The target is ribosome-binding factor A from Mycoplasmatota.

Target sequence: MSKIKTLRLEATIHKLLSQAISTEINNSLIKTSVITAIKLSDDKSVAKIYIDCLIPNNIAKTLQAYKDATGVFRHVLSKHLTIRRIPQLVFYYDDSISKGAKIDQILAEIKQEKKENHE

Starting binder sequence: MSVKELKRKYPKAFKRLEELGISDRELEEVFSKMSGEFLARIQMILINLALQGASRKRIKEFLELSEIMYKEEMRRRRRERRSGRGRRHHQ

All structures and effects on binding described here were predicted from computer models of the interface, not measured.

## Trial 1: Arg58 and Phe62

The mutations R58K and F62S, both in the binder's fifth helix, ranked far worse than the starting design. Arg58 had hydrogen-bonded to the target's backbone at Lys31 and Ser33, while Phe62 lay against the target's Thr32. The variant could not be placed reliably on the target. Lysine offers fewer hydrogen-bond donors than arginine, and serine much less surface than phenylalanine, so either could have been responsible.

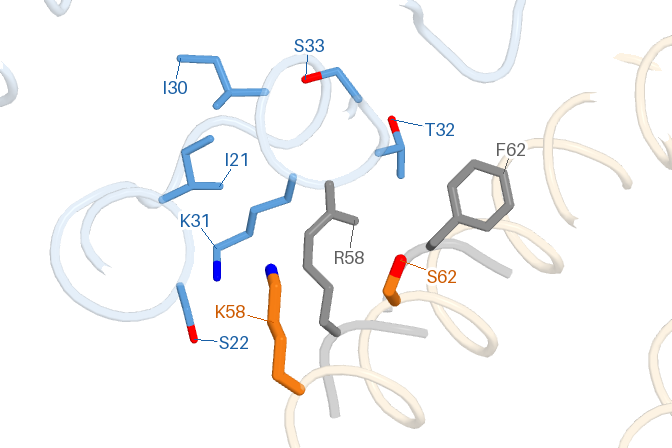
R58K and F62S near the target's Ser22, Lys31, Thr32 and Ser33, with old side chains in gray, new ones in orange and target residues in blue. In every panel, a dashed line is a polar contact in that particular model; the text goes by what most predictions agree on, which may be fewer bonds.

## Trial 2: Glu37

E37A, in the binder's fourth helix, left the ranking about the same. Glu37 had only grazed the target's Lys102, and alanine made no lasting contact. That charge pairing apparently contributed little, and the starting design stayed in place.

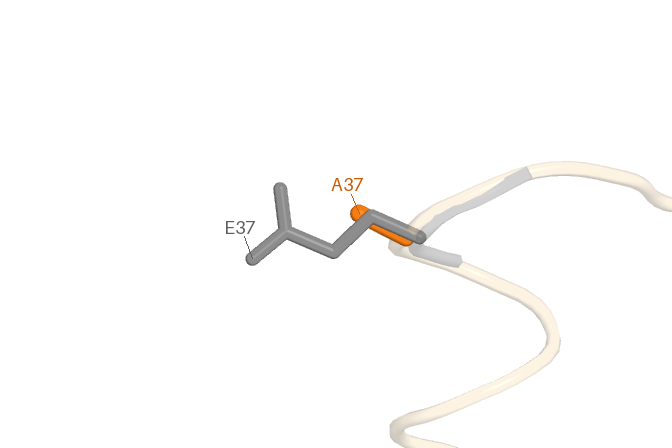
E37A, with the old binder laid onto the new pose and no target residue close enough to draw.

## Trial 3: Arg41 and Gln52

Together, R41A and Q52M in the fourth helix ranked far worse. Arg41 had formed a salt bridge with the target's Asp52 and hydrogen bonds to Ser98 and the backbone of Cys53 and Leu54. Alanine kept only faint contact with that area. Met52 rested against the target's His14 but gave up the glutamine's hydrogen bond to the Ile35 backbone. Losing these polar links probably hurt, though the pair could not show which loss mattered more.

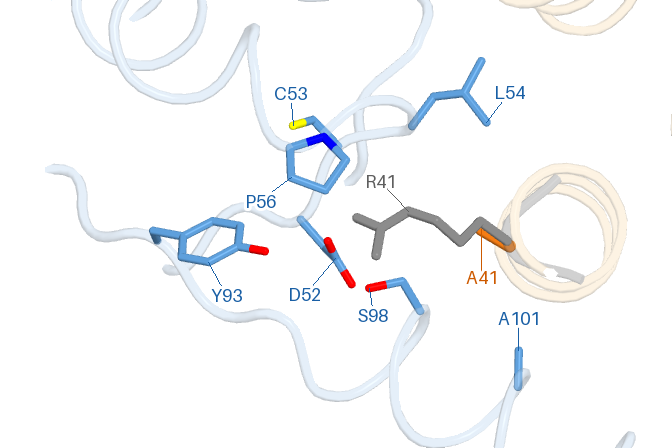
R41A beside the target's Asp52, Cys53, Leu54 and Ser98.

## Trial 4: Arg41

R41Y alone ranked worse. The tyrosine covered the target's Leu54, Pro56, Ser98 and Ala101, but the arginine's salt bridge and hydrogen bonds were gone. This suggested that filling the space was not enough at a site with an acidic side chain and available backbone oxygens.

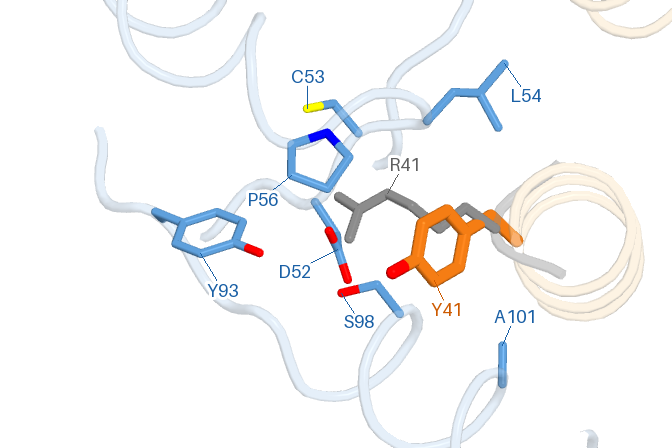
R41Y among the target's Asp52, Leu54, Pro56, Ser98 and Ala101.

## Trial 5: Glu5 and Arg76

Combining E5R in the first helix with R76M in the fifth made little difference to the ranking. Neither residue at position 5 engaged the target, and Met76 lost only a glancing contact with the target's Asn57. Both positions appeared peripheral, and neither mutation was kept.

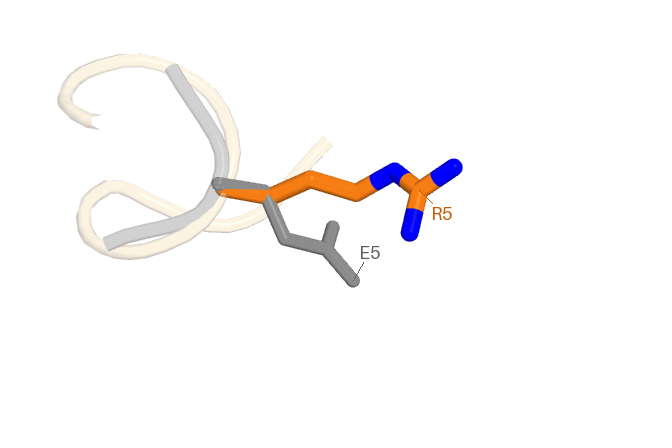
E5R, with the old binder laid onto the new pose and no target residue near enough to show.

## Trial 6: Leu65 and Arg76

With L65N and R76S in the fifth helix, the design ranked better and became the best design so far. Leu65 had pressed against the target's Ser28, Lys31 and Thr32, which asparagine only brushed. Ser76 stayed clear of the target, while the binder's Lys57 gained a hydrogen bond to the target's backbone at Ser22. A polar residue may have suited the polar patch facing position 65, but the two mutations were not tested separately.

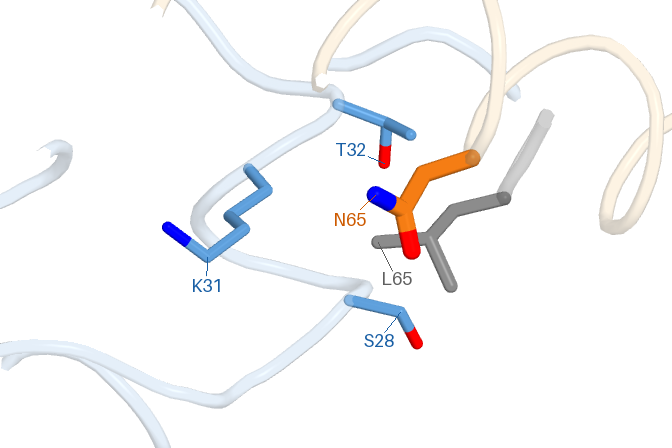
L65N opposite the target's Ser28, Lys31 and Thr32.

## Trial 7: Phe62 and Met69

F62Y and M69V, again in the fifth helix, ranked far worse than the best design so far. Tyr62 still met the target's Thr32. Met69 had stretched across the target's Ser28, Leu29, Thr32, Leu54 and Ile55, whereas the shorter valine reached only Leu54 and Ile55. The hydrogen bond from the binder's Lys57 also disappeared. Lost reach was a plausible cause, although the tyrosine's added hydroxyl could have contributed.

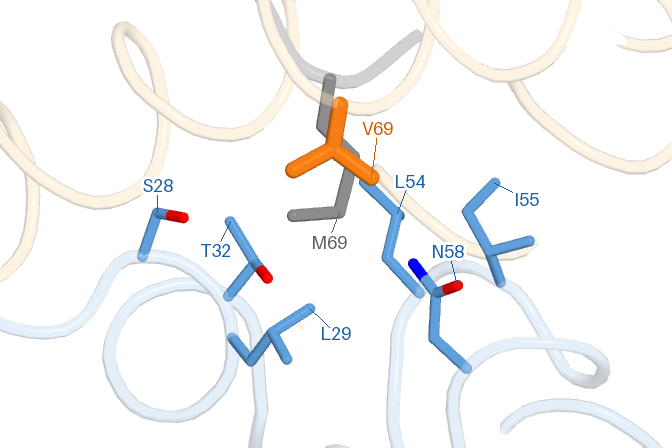
M69V with the target's Ser28, Leu29, Thr32, Leu54 and Ile55.

## Trial 8: Glu5 and Arg41

The ranking held about level with E5K and R41K, and they were not kept. Position 5 remained away from the target. In the best design so far, Arg41 hydrogen-bonded to the target's Ser98, though the model lacked its earlier salt bridge. Lysine kept that bond, paired with the target's Asp52 and bonded to the Cys53 backbone. Set beside alanine and tyrosine, this suggested that the site favored a long, positively charged side chain.

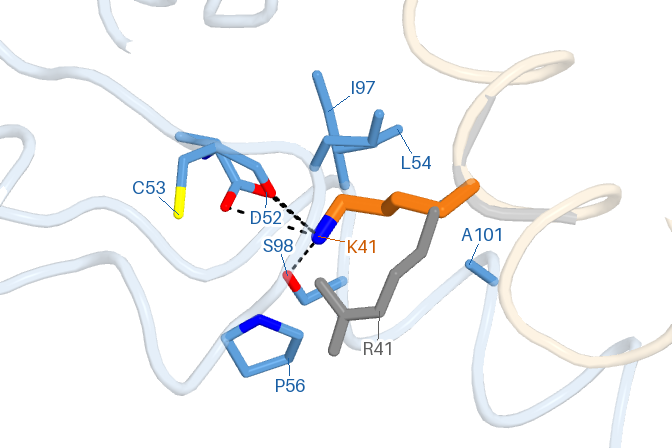
R41K near the target's Asp52, Cys53, Leu54 and Ser98.

## Trial 9: Met1 and Arg58

Pairing M1L, at the binder's N-terminus, with R58K gave a design that ranked far worse. Met1 had touched the target's Asp104, and Arg58 had gripped the target's backbone at Lys31 and Ser33. As in trial 1, the model found no dependable binding arrangement. R58K was common to both trials, making it the likelier cause, perhaps because lysine could not reproduce the bonding geometry of arginine's flat guanidinium group.

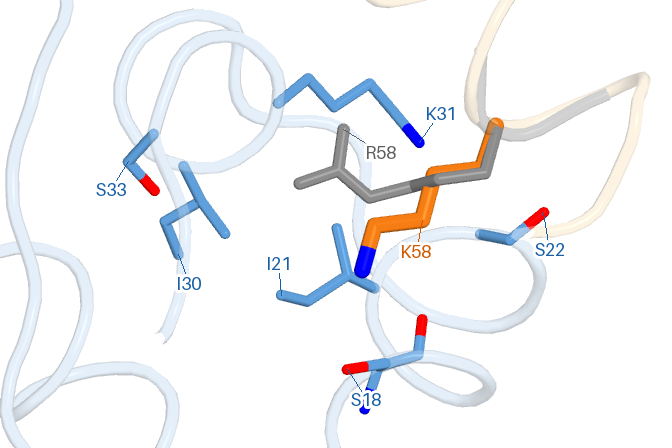
R58K near the target's Ile21, Ser22, Lys31 and Ser33, with the variant laid onto the earlier design's pose.

## Trial 10: Ile42

I42F, in the fourth helix, ranked better and was carried forward. Like isoleucine, the phenylalanine sat against the target's Leu54. The binder's Phe62 now reached Leu54 too, and its Ile45 met the target's Cys53, although its Met69 lost touch with Ser28. The larger ring seemed to complete a hydrophobic cluster around the target's leucine.

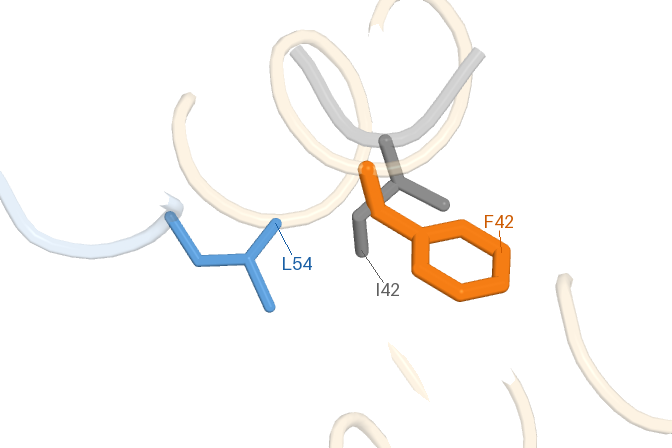
I42F next to the target's Leu54.

## Trial 11: Lys9 and Lys57

K9G in the first helix and K57Q in the fifth ranked about the same and were left behind. Glycine removed a salt bridge to the target's Asp104, apparently at little cost. Gln57 preserved the hydrogen bond to the target's Ser22 backbone, suggesting that a neutral donor could do the lysine's job.

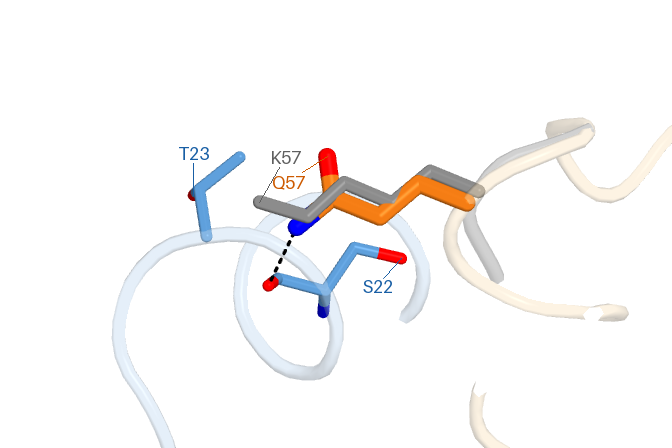
K57Q beside the target's Ser22 and Thr23.

## Trial 12: Leu49 and Ser66

The design with L49I in the fourth helix and S66A in the fifth ranked far worse. The direct contacts hardly explained it: position 49 still lay against the target's Val34, and position 66 still skimmed Thr32 and Leu54. Elsewhere, the binder's Met44, Lys57 and Met69 lost contact with the target's Ala101, Ser22 and Leu54, respectively. Isoleucine's branching or the missing serine hydroxyl may have shifted the helices.

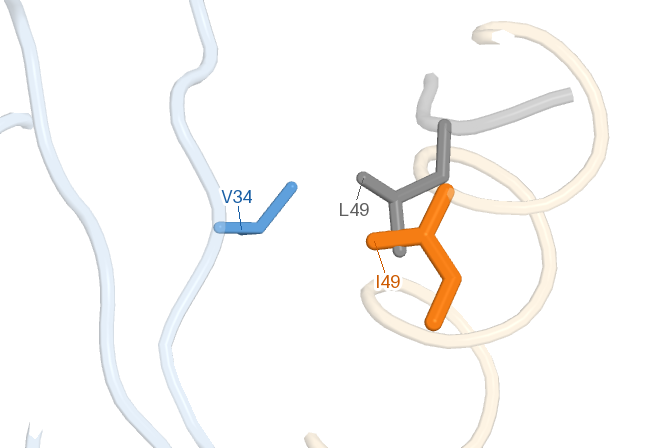
L49I against the target's Val34.

## Trial 13: Lys57 and Met69

K57P with M69I ranked worse. Proline had no donor for the target's Ser22 backbone, and it can also strain a helix. Ile69 held on to the target's Thr32 and Ile55 but missed Leu29 and Leu54. Like valine, it seemed a poor substitute for the long, flexible methionine, though the proline could equally have caused the drop.

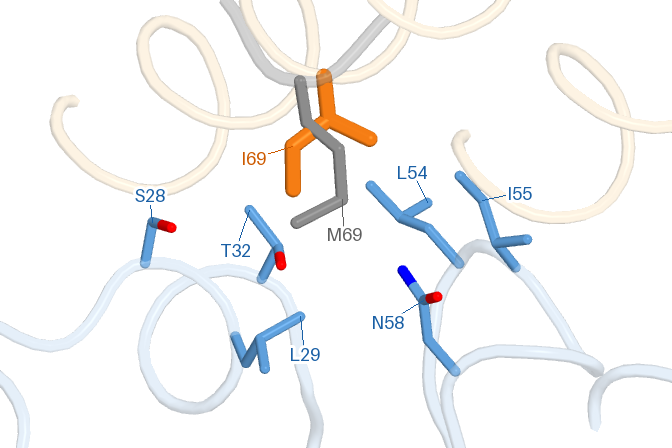
M69I near the target's Leu29, Thr32, Leu54 and Ile55.

## Trial 14: Asn48 and Ser76

N48A in the fourth helix, together with S76R, ranked better, and both entered the best design so far. Alanine kept the asparagine's contact with the target's Ile97, and the binder's Met44 moved from the target's Ala101 to Gly100. Position 76, back to its original arginine, made no stable contact. A small nonpolar side chain plausibly suited Ile97 better than an amide did. Both new residues also favor helices, so the gain could not be assigned to one.

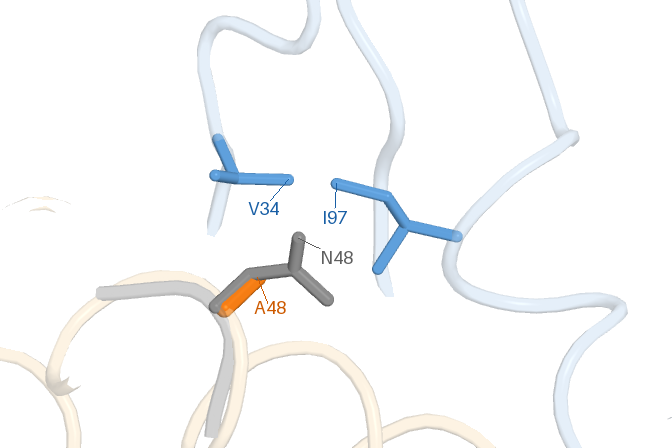
N48A with the target's Val34 and Ile97.

## Trial 15: Ser66

On its own, S66R ranked far worse. Arginine, like serine, made only marginal contact with the target's Thr32 and Leu54, but the binder's Asn65 lost its contact with Lys31, and its Met69 parted from Leu54. A bulky, charged group may have disturbed its neighbors. The Met69 contact had also vanished in the variant carrying alanine here, so the serine hydroxyl might have mattered as well as its size.

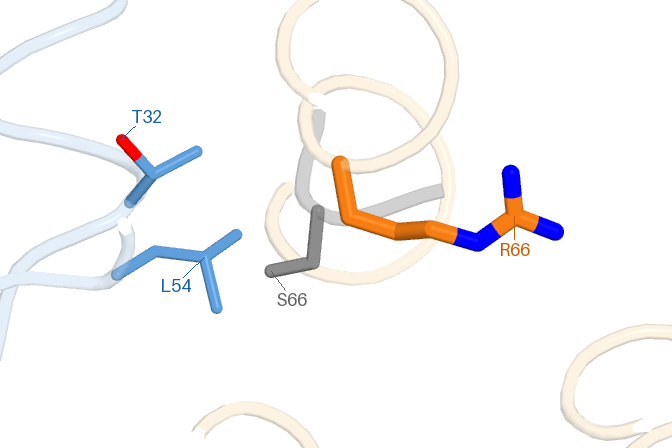
S66R near the target's Thr32 and Leu54.

## Trial 16: Arg58 and Glu73

R58N and E73R, both in the fifth helix, ranked worse. Asn58 touched the target's Ser22 but lost the backbone hydrogen bonds to Lys31 and Ser33. Position 73 stayed against the target's Ile55, while the binder's Lys57 came close to the like-charged Lys31. The result again pointed to arginine's reach and bonding at 58, although Arg73 could not be ruled out.

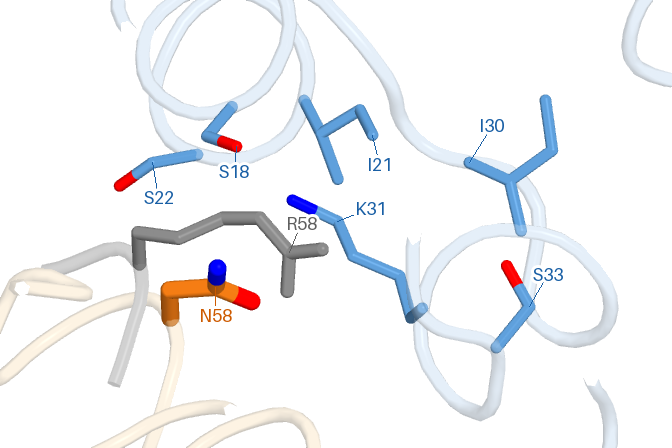
R58N near the target's Ile21, Ser22, Lys31 and Ser33.

## Trial 17: Glu61 and Met69

Introducing E61R and M69Q into the fifth helix produced a design that ranked worse. Glu61 had formed a salt bridge with the target's Lys31, and arginine put a positive charge beside that lysine instead. Gln69 gained hydrogen bonds to the target's Thr32 and Ser28 backbone but let go of Leu29 and Leu54. The new bonds apparently did not make up for the repulsion and the lost hydrophobic contact.

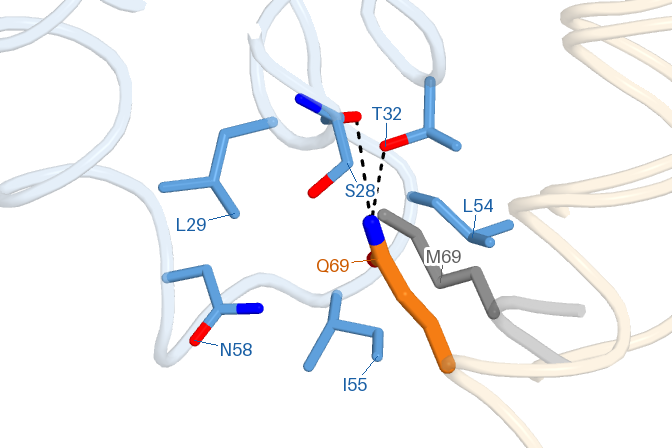
M69Q among the target's Ser28, Leu29, Thr32, Leu54 and Ile55.

## Trial 18: Tyr10

Y10F, in a binder loop, ranked about the same and was not adopted. Tyrosine had only just reached the target's Ile103, whereas phenylalanine settled against Ile103 and Leu107. The hydrophobic match looked sensible, but extra contact at this edge brought no clear predicted benefit.

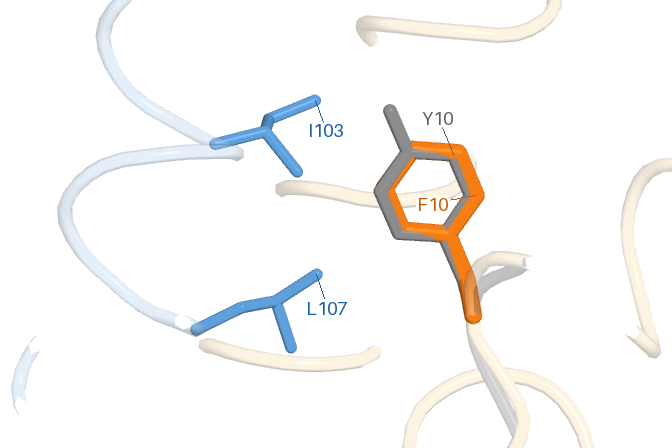
Y10F near the target's Ile103 and Leu107, with the old binder laid onto the new pose.

## Trial 19: Ile45 and Lys57

I45K in the fourth helix, combined with K57V, ranked far worse. Ile45 had nestled against the target's Val34, Cys53 and Leu54, and Lys57 had bonded to the Ser22 backbone. The variant's position on the target became uncertain. Putting a charge into that hydrophobic patch was the likelier problem, though valine also removed the donor at 57.

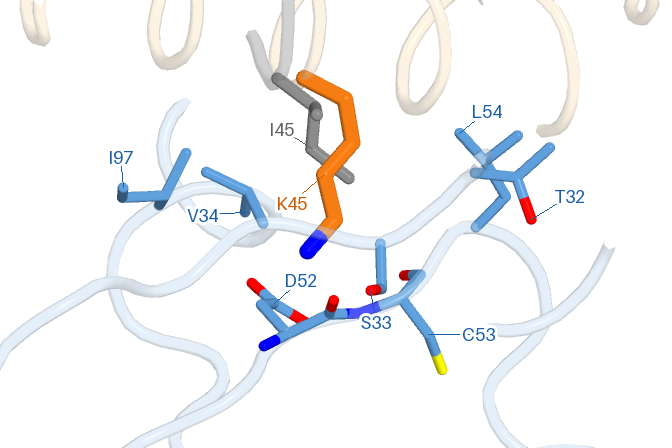
I45K near the target's Val34, Cys53 and Leu54, with the variant laid onto the earlier design's pose.

## What the target wants

The best design overall came from trial 14 and carried I42F, N48A and L65N, with position 76 back at arginine. It ranked far better than the start, and its interface was predicted with confidence.

Final binder sequence: MSVKELKRKYPKAFKRLEELGISDRELEEVFSKMSGEFLARFQMILIALALQGASRKRIKEFLENSEIMYKEEMRRRRRERRSGRGRRHHQ

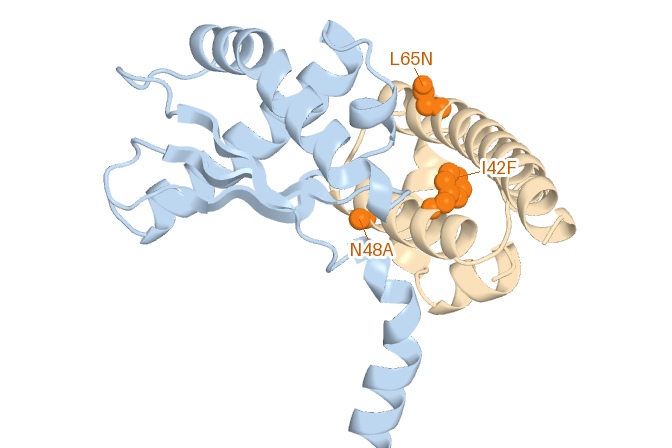
The whole final complex, with the target in pale blue, the binder in pale orange and side chains that differ from the start as orange spheres.

The predictions favored a hydrophobic center built from the binder's fourth and fifth helices. Phe38, Phe42, Ile45, Phe62 and Met69 gathered around the target's Leu54, and Leu49 covered its Val34. The clearest single gain came from an aromatic ring at 42, while designs retaining the long methionine at 69 outranked those replacing it.

Around that center, the models favored arginine or lysine at 41 for the target's Asp52 and Ser98, arginine at 58 for the backbone of Lys31 and Ser33, and glutamate at 61 for the Lys31 side chain. Gln52 and a donor at 57 added bonds to the target's backbone. Alanine at 48 and asparagine at 65 appeared helpful, though each arrived with a second mutation.

The predictions argued against an uncharged residue at 41 or arginine in place of Ser66. With less certainty, because the mutations came in pairs, they also argued against replacing Arg58, putting a charge at 45, reversing the charge at 61, or using shorter or polar side chains at 69.